User: The target is a PadR family transcriptional regulator.

Its sequence is: MSGCATPLDNRQERPVPFWRTPRGGQVTKSRTDLLQGTLDLLVLKTLSTGARHGWGISQRIHQMSKDVLQVNQGSLYPALHRLEQQGWIRARWGKSENNRQAKYYELTPRGRRQLDEEIENWVRLSTAVAGIVEV

The starting minibinder, 87 residues long, is: MSEEEVEARTKRNYQRLIKAGIKLARANGVNPNLVSSIIDFLFDVYDEKSEDKIVKHLKKFGISKSVAKKFIKLFGSFYPKIKYGKQ

The two are predicted to dock like this:
């Protein structure tokens, strides 16, 4: 969320949203603490533009967040497995650009519907949180 | 060999690797549900990183250095079959 209103840049009255300022004692701690639902949303989102292998999903999240979000391998691969079991993504094998067999993930139709719903829920949540933080 | 036939063979060898990984996990007190995550991670990094770096990453799954090395050795025994889609 880029802020609730026009950037009325009176810094005493409008705090910077936490997802835009990774500085704080908690940032290092929260790098491994992405909420499961948040990670799932981000994975689904990165797959909305095409199939990717697991490392590519991690790299895409880092790129899209300008490295604010760090994806832990210990969390990513279990998330992929969970989403596959729920039928929201599926895997297939194909060759990577290095001509190696790689396991690629892609959204299913059910997964795309889930992504749309989760984006809507996230917008509601982030708006509500921003309203509280700005009081 | 068609891309479909290569994919089918790769998938078959992957399933064999998973089954062997589950046996390895059970023998070493590792939650078998982690096996697919460990193996899928190894597919992404096996050619990219030294063994020591791979071990450091695998410890993030909550397994010991000793067990991580066993997974790496197991993966390596399947790797040529999977990399090139061979039996």
């Amino acid at each position: 969320m880029s802020g609730c209103a026009t950037p009325l840049d009176n810094r005493q009255e409008r705090p910077v949203p936490f997802w835009r300022t990774p500085r704080g004692g908690q940032v290092t701690k929260s790098r491994t603490d992405l909420l499961q639902g948040t990670l799932d949303l981000l994975v689904l989102k990165t797959l909305s533009t095409g199939a990717r292998h697991g490392w590519g999903i991690s790299q895409r999240i880092h790129q899209m967040s300008k490295d604010v979000l760090q994806v832990n391998q210990g969390s990513l691969y279990p998330a992929l497995h969970r989403l596959e079991q729920q039928g929201w993504i599926r895997a297939r094998w194909g060759k990577s650009e290095n001509n190696r067999q790689a396991k690629y993930y892609e959204l299913t139709p059910r997964g795309r519907r889930q992504l749309d719903e989760e984006i809507e829920n996230w917008v509601r949540l982030s708006t509500a949180v921003a309203g509280i933080v700005e009081v | 060999m068609s891309e479909e036939e290569v994919e089918a063979r790769t998938k078959r060898n992957y399933q064999r690797l998973i089954k062997a990984g589950i046996k390895l996990a059970r023998a070493n007190g590792v939650n078998p549900n982690l096996v697919s995550s460990i193996i899928d991670f190894l597919f992404d990094v096996y050619d990219e990183k030294s063994e020591d770096k791979i071990v450091k990453h695998l410890k993030k799954f909550g397994i010991s250095k000793s067990v991580a090395k066993k997974f790496i050795k197991l993966f390596g025994s399947f790797y040529p079959k999977i990399k090139y889609g061979k039996q």

Where does the binder sit?

Expert: It spans a helical patch of the target, around W55, Q73, Y77 and P78, and a strand region bearing W93, R100, Q101 and K103. Binder helix 2 crosses both, with helix 1 against the strands and helix 3 against the helical patch. However plausible, all structures and binding effects here are computed rather than measured. Each candidate mutates the incumbent, the best binder so far, and is compared with it.

User: V6, in helix 1, only grazes target Q101. What does V6->I do?

Expert: Predicted affinity is essentially unchanged, so the start remains the incumbent. The longer isoleucine rests against Q101, apparently to little effect.

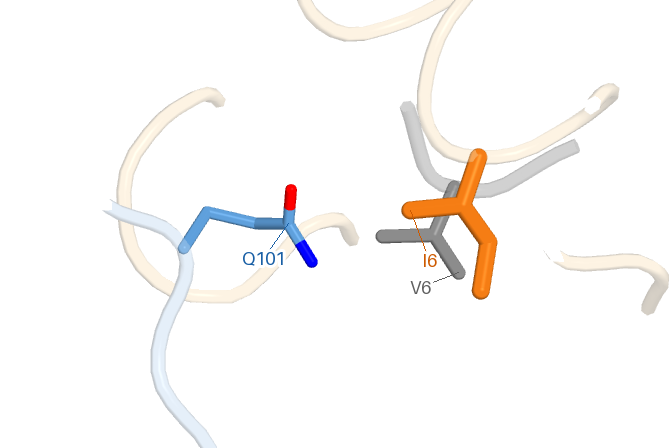
V6->I beside target Q101, with the old side chain gray, the new one orange and target residues blue. In every panel, a dashed line is a polar contact in that particular model; only those that persist from model to model count as bonds in the text.

User: F61, in helix 3, lies against target G74 and Y77. How about F61->H?

Expert: This candidate is predicted to bind worse, and F61 stays. Its pose is too uncertain to assign contacts, though a smaller, more polar ring may suit this patch poorly.

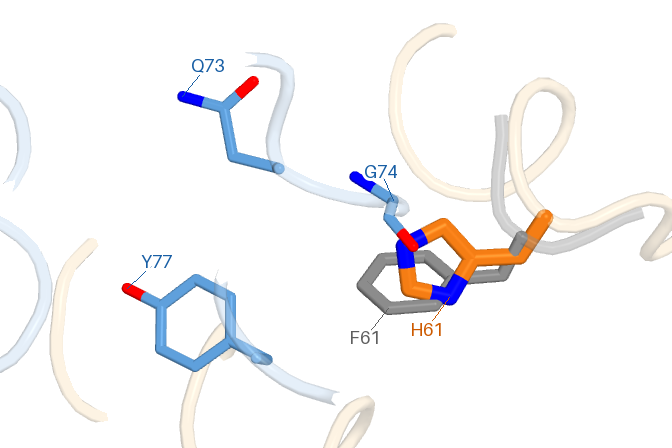
F61->H laid onto the incumbent's pose, with target Q73, G74 and Y77.

User: In helix 2, F41 touches target W55, Q73 and Y77. What happens with F41->I?

Expert: The mutation is predicted to be tolerated, without displacing the incumbent. Isoleucine loses W55 but keeps Q73 and Y77, suggesting that a branched hydrophobic side chain can stand in for the ring.

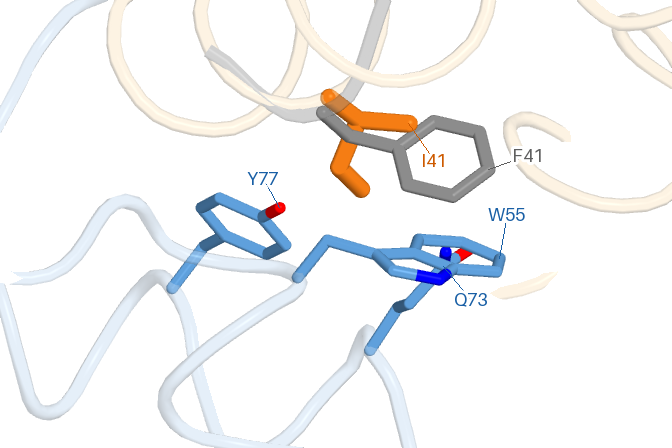
F41->I with target W55, Q73 and Y77.

User: E7, in helix 1, makes only glancing contact with target R92 and W93. And E7->A?

Expert: It is predicted to bind better and becomes the incumbent. Alanine settles against W93, and binder V6 now meets target Q101. A methyl group probably suits the nonpolar indole surface better than a charged glutamate does.

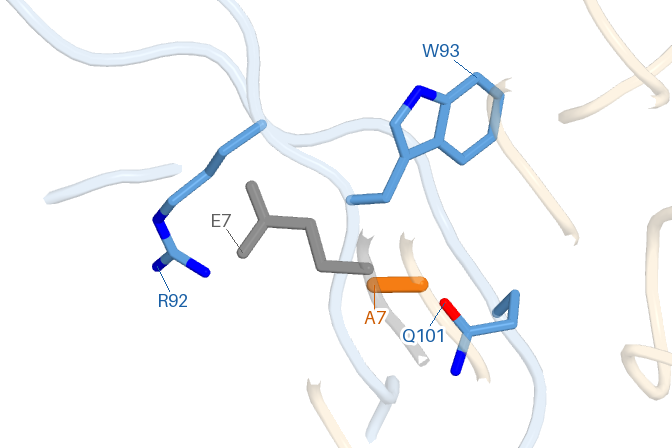
E7->A with target R92, W93 and Q101.

User: K56, in helix 3, has no consistent contact with the target. What about K56->L?

Expert: Predicted affinity stays level, and K56 is retained. Leucine finds no lasting partner either, and the loss of a contact between binder F43 and target Q101 carries no evident cost.

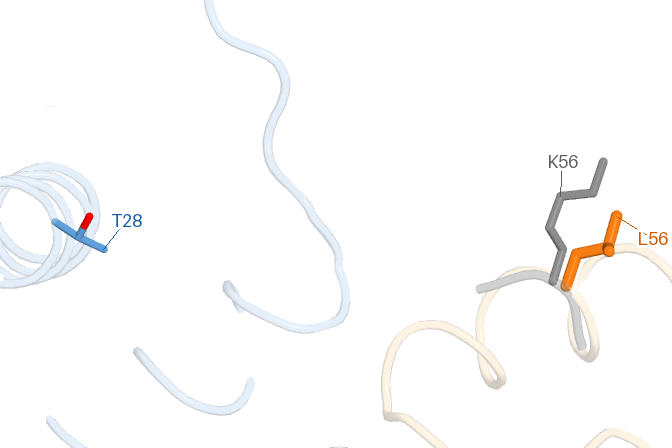
K56->L with target T28.

User: Y14, in helix 1, leans on target W93 and hydrogen-bonds to K103. How does Y14->W fare?

Expert: It is predicted to be damaging, so tyrosine stays. No reliable pose emerges, but tryptophan is bulkier and lacks the hydroxyl, so it may be unable to serve both partners.

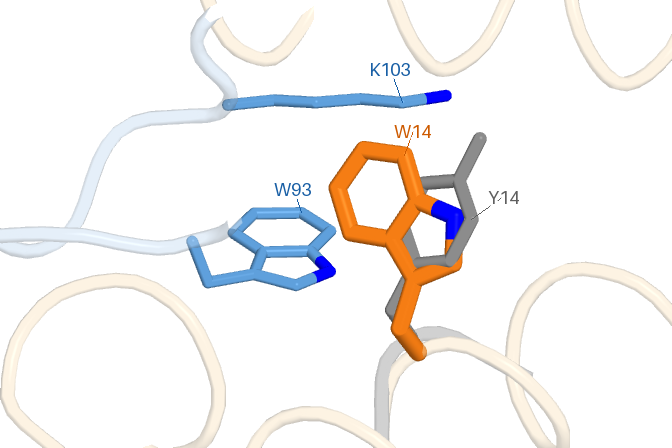
Y14->W laid onto the incumbent's pose, with target W93 and K103.

User: K60, in helix 3, just brushes target N72 and G74. What does K60->E do?

Expert: Predicted affinity is much higher, making E7->A + K60->E the incumbent. Glutamate lies against N72 and hydrogen-bonds to the backbone of target Q73, while binder H57 gains target W55. A carboxylate can accept a hydrogen bond from a backbone amide, which lysine's side chain cannot. That plausibly outweighs the contacts lost, those of binder A7 and K11 with target W93 and of binder D44 with target G54.

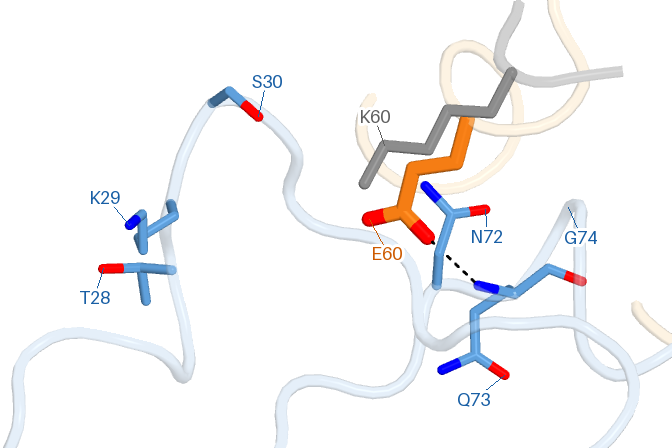
K60->E with target residues including N72, Q73 and G74.

User: S37, in helix 2, sits against target Y77 and P78. What about S37->E?

Expert: This candidate is predicted to bind much worse and is dropped. Glutamate keeps both partners and reaches target H81, so the contacts alone do not explain it. Crowding, or stripping water from a charge, may be responsible.

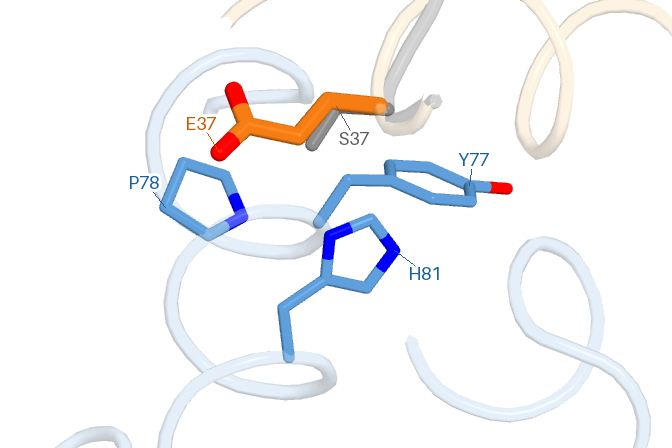
S37->E with target Y77, P78 and H81, the incumbent laid onto the new pose.

User: Back at F41, which touches target W55, Q73 and Y77, how does F41->R compare?

Expert: Predicted affinity is far lower, and F41 stays. Arginine keeps Q73 and Y77. Helix 1 gains contacts, while binder F43 and D44 lose some. The tolerated isoleucine also gives up W55, so the likelier problem is a charge in a hydrophobic spot.

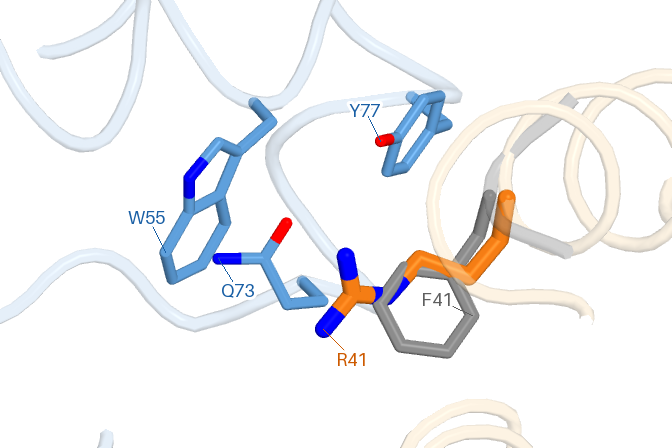
F41->R with target W55, Q73 and Y77.

User: In the incumbent, F61 contacts target Q73, G74 and Y77. And F61->W?

Expert: It is predicted to bind worse and is not kept. Tryptophan holds Q73 and G74 but loses Y77. Despite gains along the target's strands, binder F41 and H57 both leave target W55, suggesting that the larger ring disturbs nearby packing.

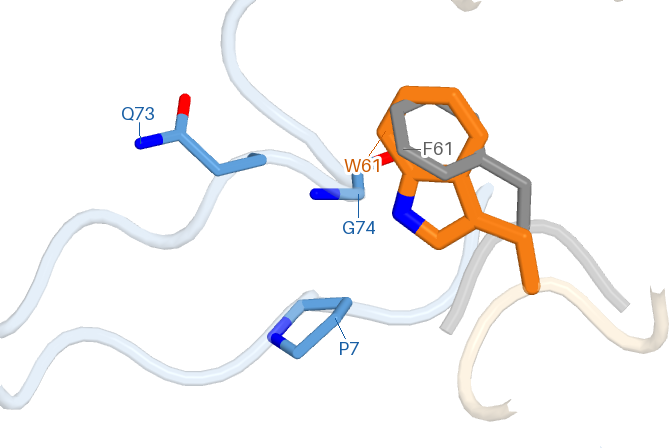
F61->W with target P7, Q73 and G74, the incumbent laid onto the new pose.

User: F43, in helix 2, nestles among target W93, Q101, A102 and K103. What happens with F43->R?

Expert: The mutation is predicted to be damaging, so the incumbent stands. Arginine retains only W93, and target K103 loses its hydrogen bond with binder Y14 and its packing with binder D40. A positive charge near that lysine may unsettle the network.

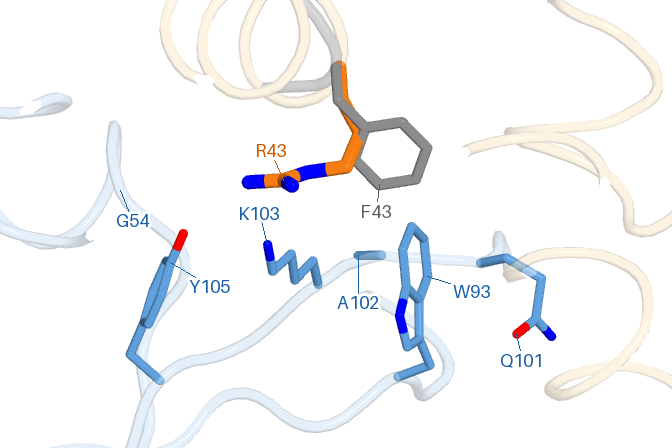
F43->R with target residues including W93, Q101, A102 and K103.

User: V45, also in helix 2, touches target W55. What about V45->A?

Expert: It is predicted to be tolerated, with no gain, so valine remains. Position 45 and binder H57 both lose W55, while binder E60 gains a hydrogen bond to the backbone of target G74, which may compensate.

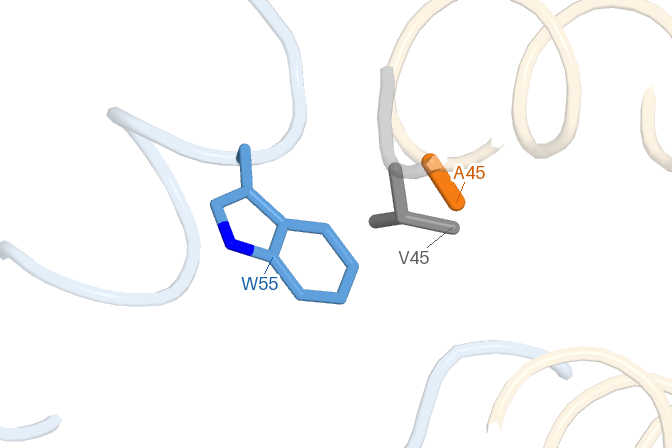
V45->A beside target W55.

User: How does F61->R fare, replacing the ring that meets target Q73, G74 and Y77?

Expert: It is predicted to bind far worse, and F61 stays. The pose shifts, arginine merely skims target N72, and binder F41 and H57 lose contacts with the helical patch. Together with histidine and tryptophan, this suggests a need for a nonpolar side chain of phenylalanine's size.

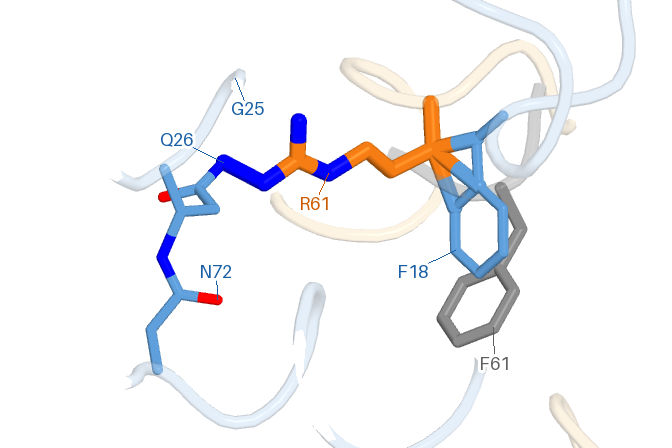
F61->R with target F18, G25, Q26 and N72, the incumbent laid onto the new pose.

User: And S37->W, at the serine touching target Y77 and P78?

Expert: Predicted affinity is lower, so serine remains. Like glutamate, tryptophan keeps both partners and adds target H81 without benefit. Space is probably limited here, with charge perhaps explaining glutamate's larger penalty.

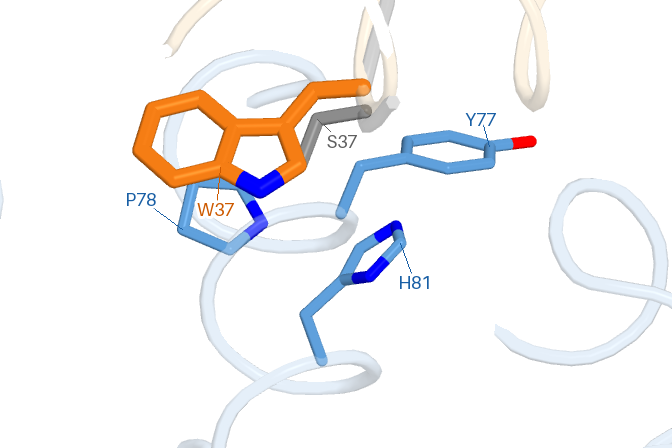
S37->W with target Y77, P78 and H81.

User: K49, in the loop after helix 2, rests on target W55. What does K49->L do?

Expert: It is predicted to be advantageous and joins the incumbent. Leucine keeps the W55 contact, and binder D47 gains packing against target R100. A wholly nonpolar side chain probably covers the indole more effectively than a flexible, charged lysine.

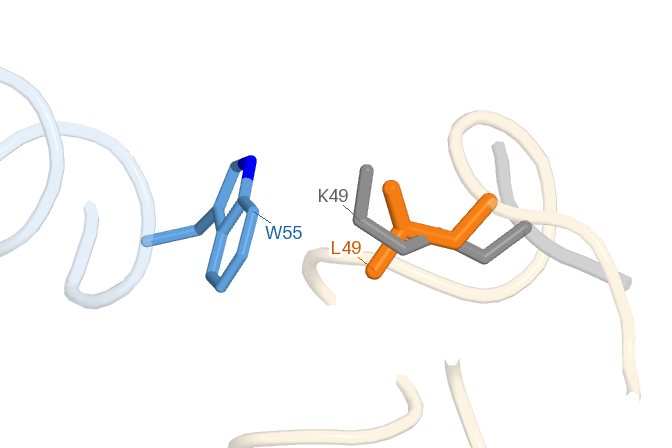
K49->L beside target W55.

User: F43 still contacts target W93, Q101, A102 and K103. How about F43->V?

Expert: This candidate is predicted to bind better and takes over as the incumbent. Valine touches only W93, but in binder helix 4, K83 now meets target R100 and Y84 hydrogen-bonds to it. Arginine at 43 also keeps only W93, so valine's advantage may lie in being small and uncharged, letting helix 4 approach.

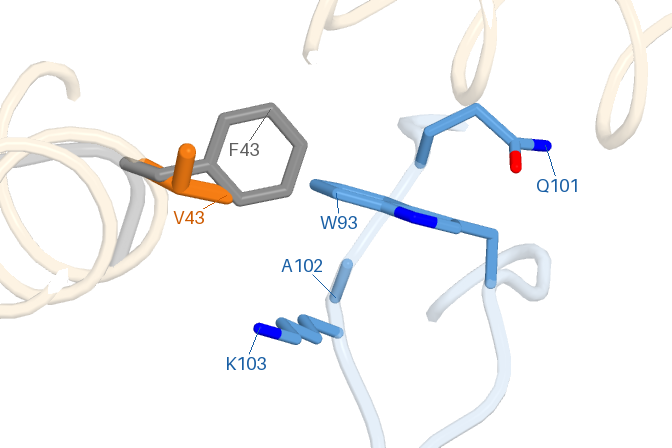
F43->V with target W93, Q101, A102 and K103.

User: Y84 both lies against target R100 and hydrogen-bonds to it. What happens with Y84->S?

Expert: Predicted affinity is about the same, and Y84 is retained. Serine has no stable partner, and binder D47 loses its packing with R100, while binder I82 gains target W93. The tyrosine's contacts seem dispensable.

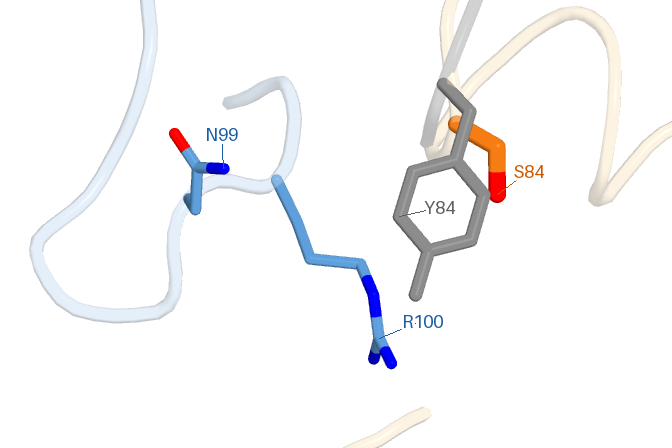
Y84->S with target N99 and R100.

User: What about F41->P, where the ring meets target W55, Q73 and Y77?

Expert: It is predicted to be severely damaging and is discarded. Proline touches only Y77, binder D44 loses packing with target H53 and Y77, and binder D47 with target R100. Proline lacks the backbone NH that a helix relies on, so it probably distorts helix 2 as well as covering less surface.

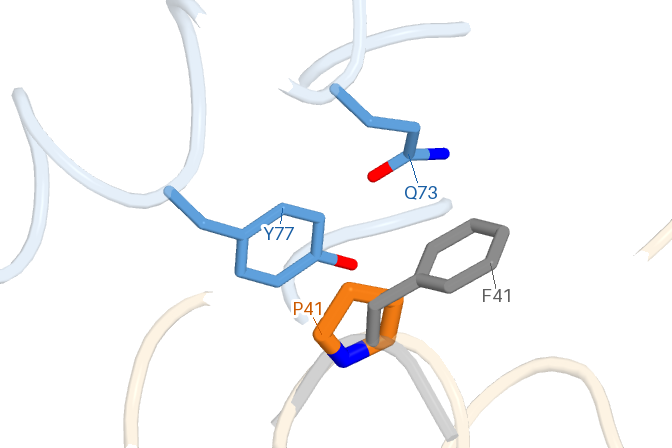
F41->P with target Q73 and Y77, the incumbent laid onto the new pose.

User: Which candidate is best overall?

Expert: The one carrying E7->A + K60->E + K49->L + F43->V, which is predicted to bind far better than the start, with a confidently modelled interface.

Its sequence is: MSEEEVAARTKRNYQRLIKAGIKLARANGVNPNLVSSIIDFLVDVYDELSEDKIVKHLKEFGISKSVAKKFIKLFGSFYPKIKYGKQ

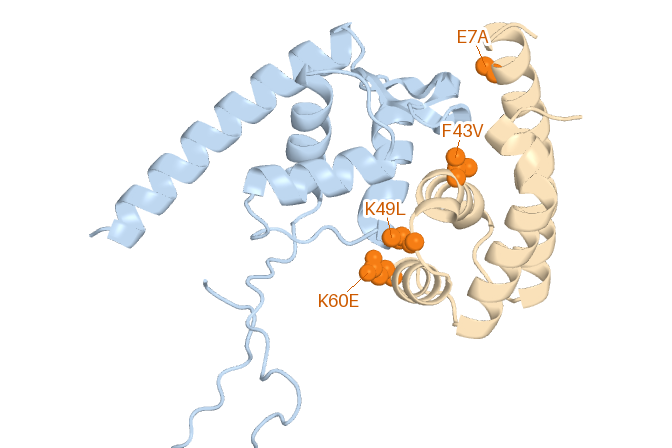
The final complex, with the target pale blue, the binder pale orange and side chains that differ from the start as orange spheres.

User: What does this target want from a binder?

Expert: The predictions favor well-fitted nonpolar side chains against the target's aromatic rings. On the binder, that means alanine at 7 and valine at 43 for target W93, leucine at 49 for target W55, and phenylalanine at 61 with phenylalanine or isoleucine at 41 for target Y77.

They also favor specific polar partners: glutamate at 60 for the backbone of target Q73, and tyrosine at 14 for target K103. In the model, binder D40 and D47 form salt bridges with target K103 and R100 respectively, and binder D44 hydrogen-bonds to target G54, W55 and Y77, though no candidate tests these aspartates.

Binder positions 6, 45, 56 and 84 appear indifferent to the mutations tried. The predictions favor keeping position 37 small and avoiding arginine at 41, 43 and 61, tryptophan at 14 and 61, histidine at 61, and proline at 41.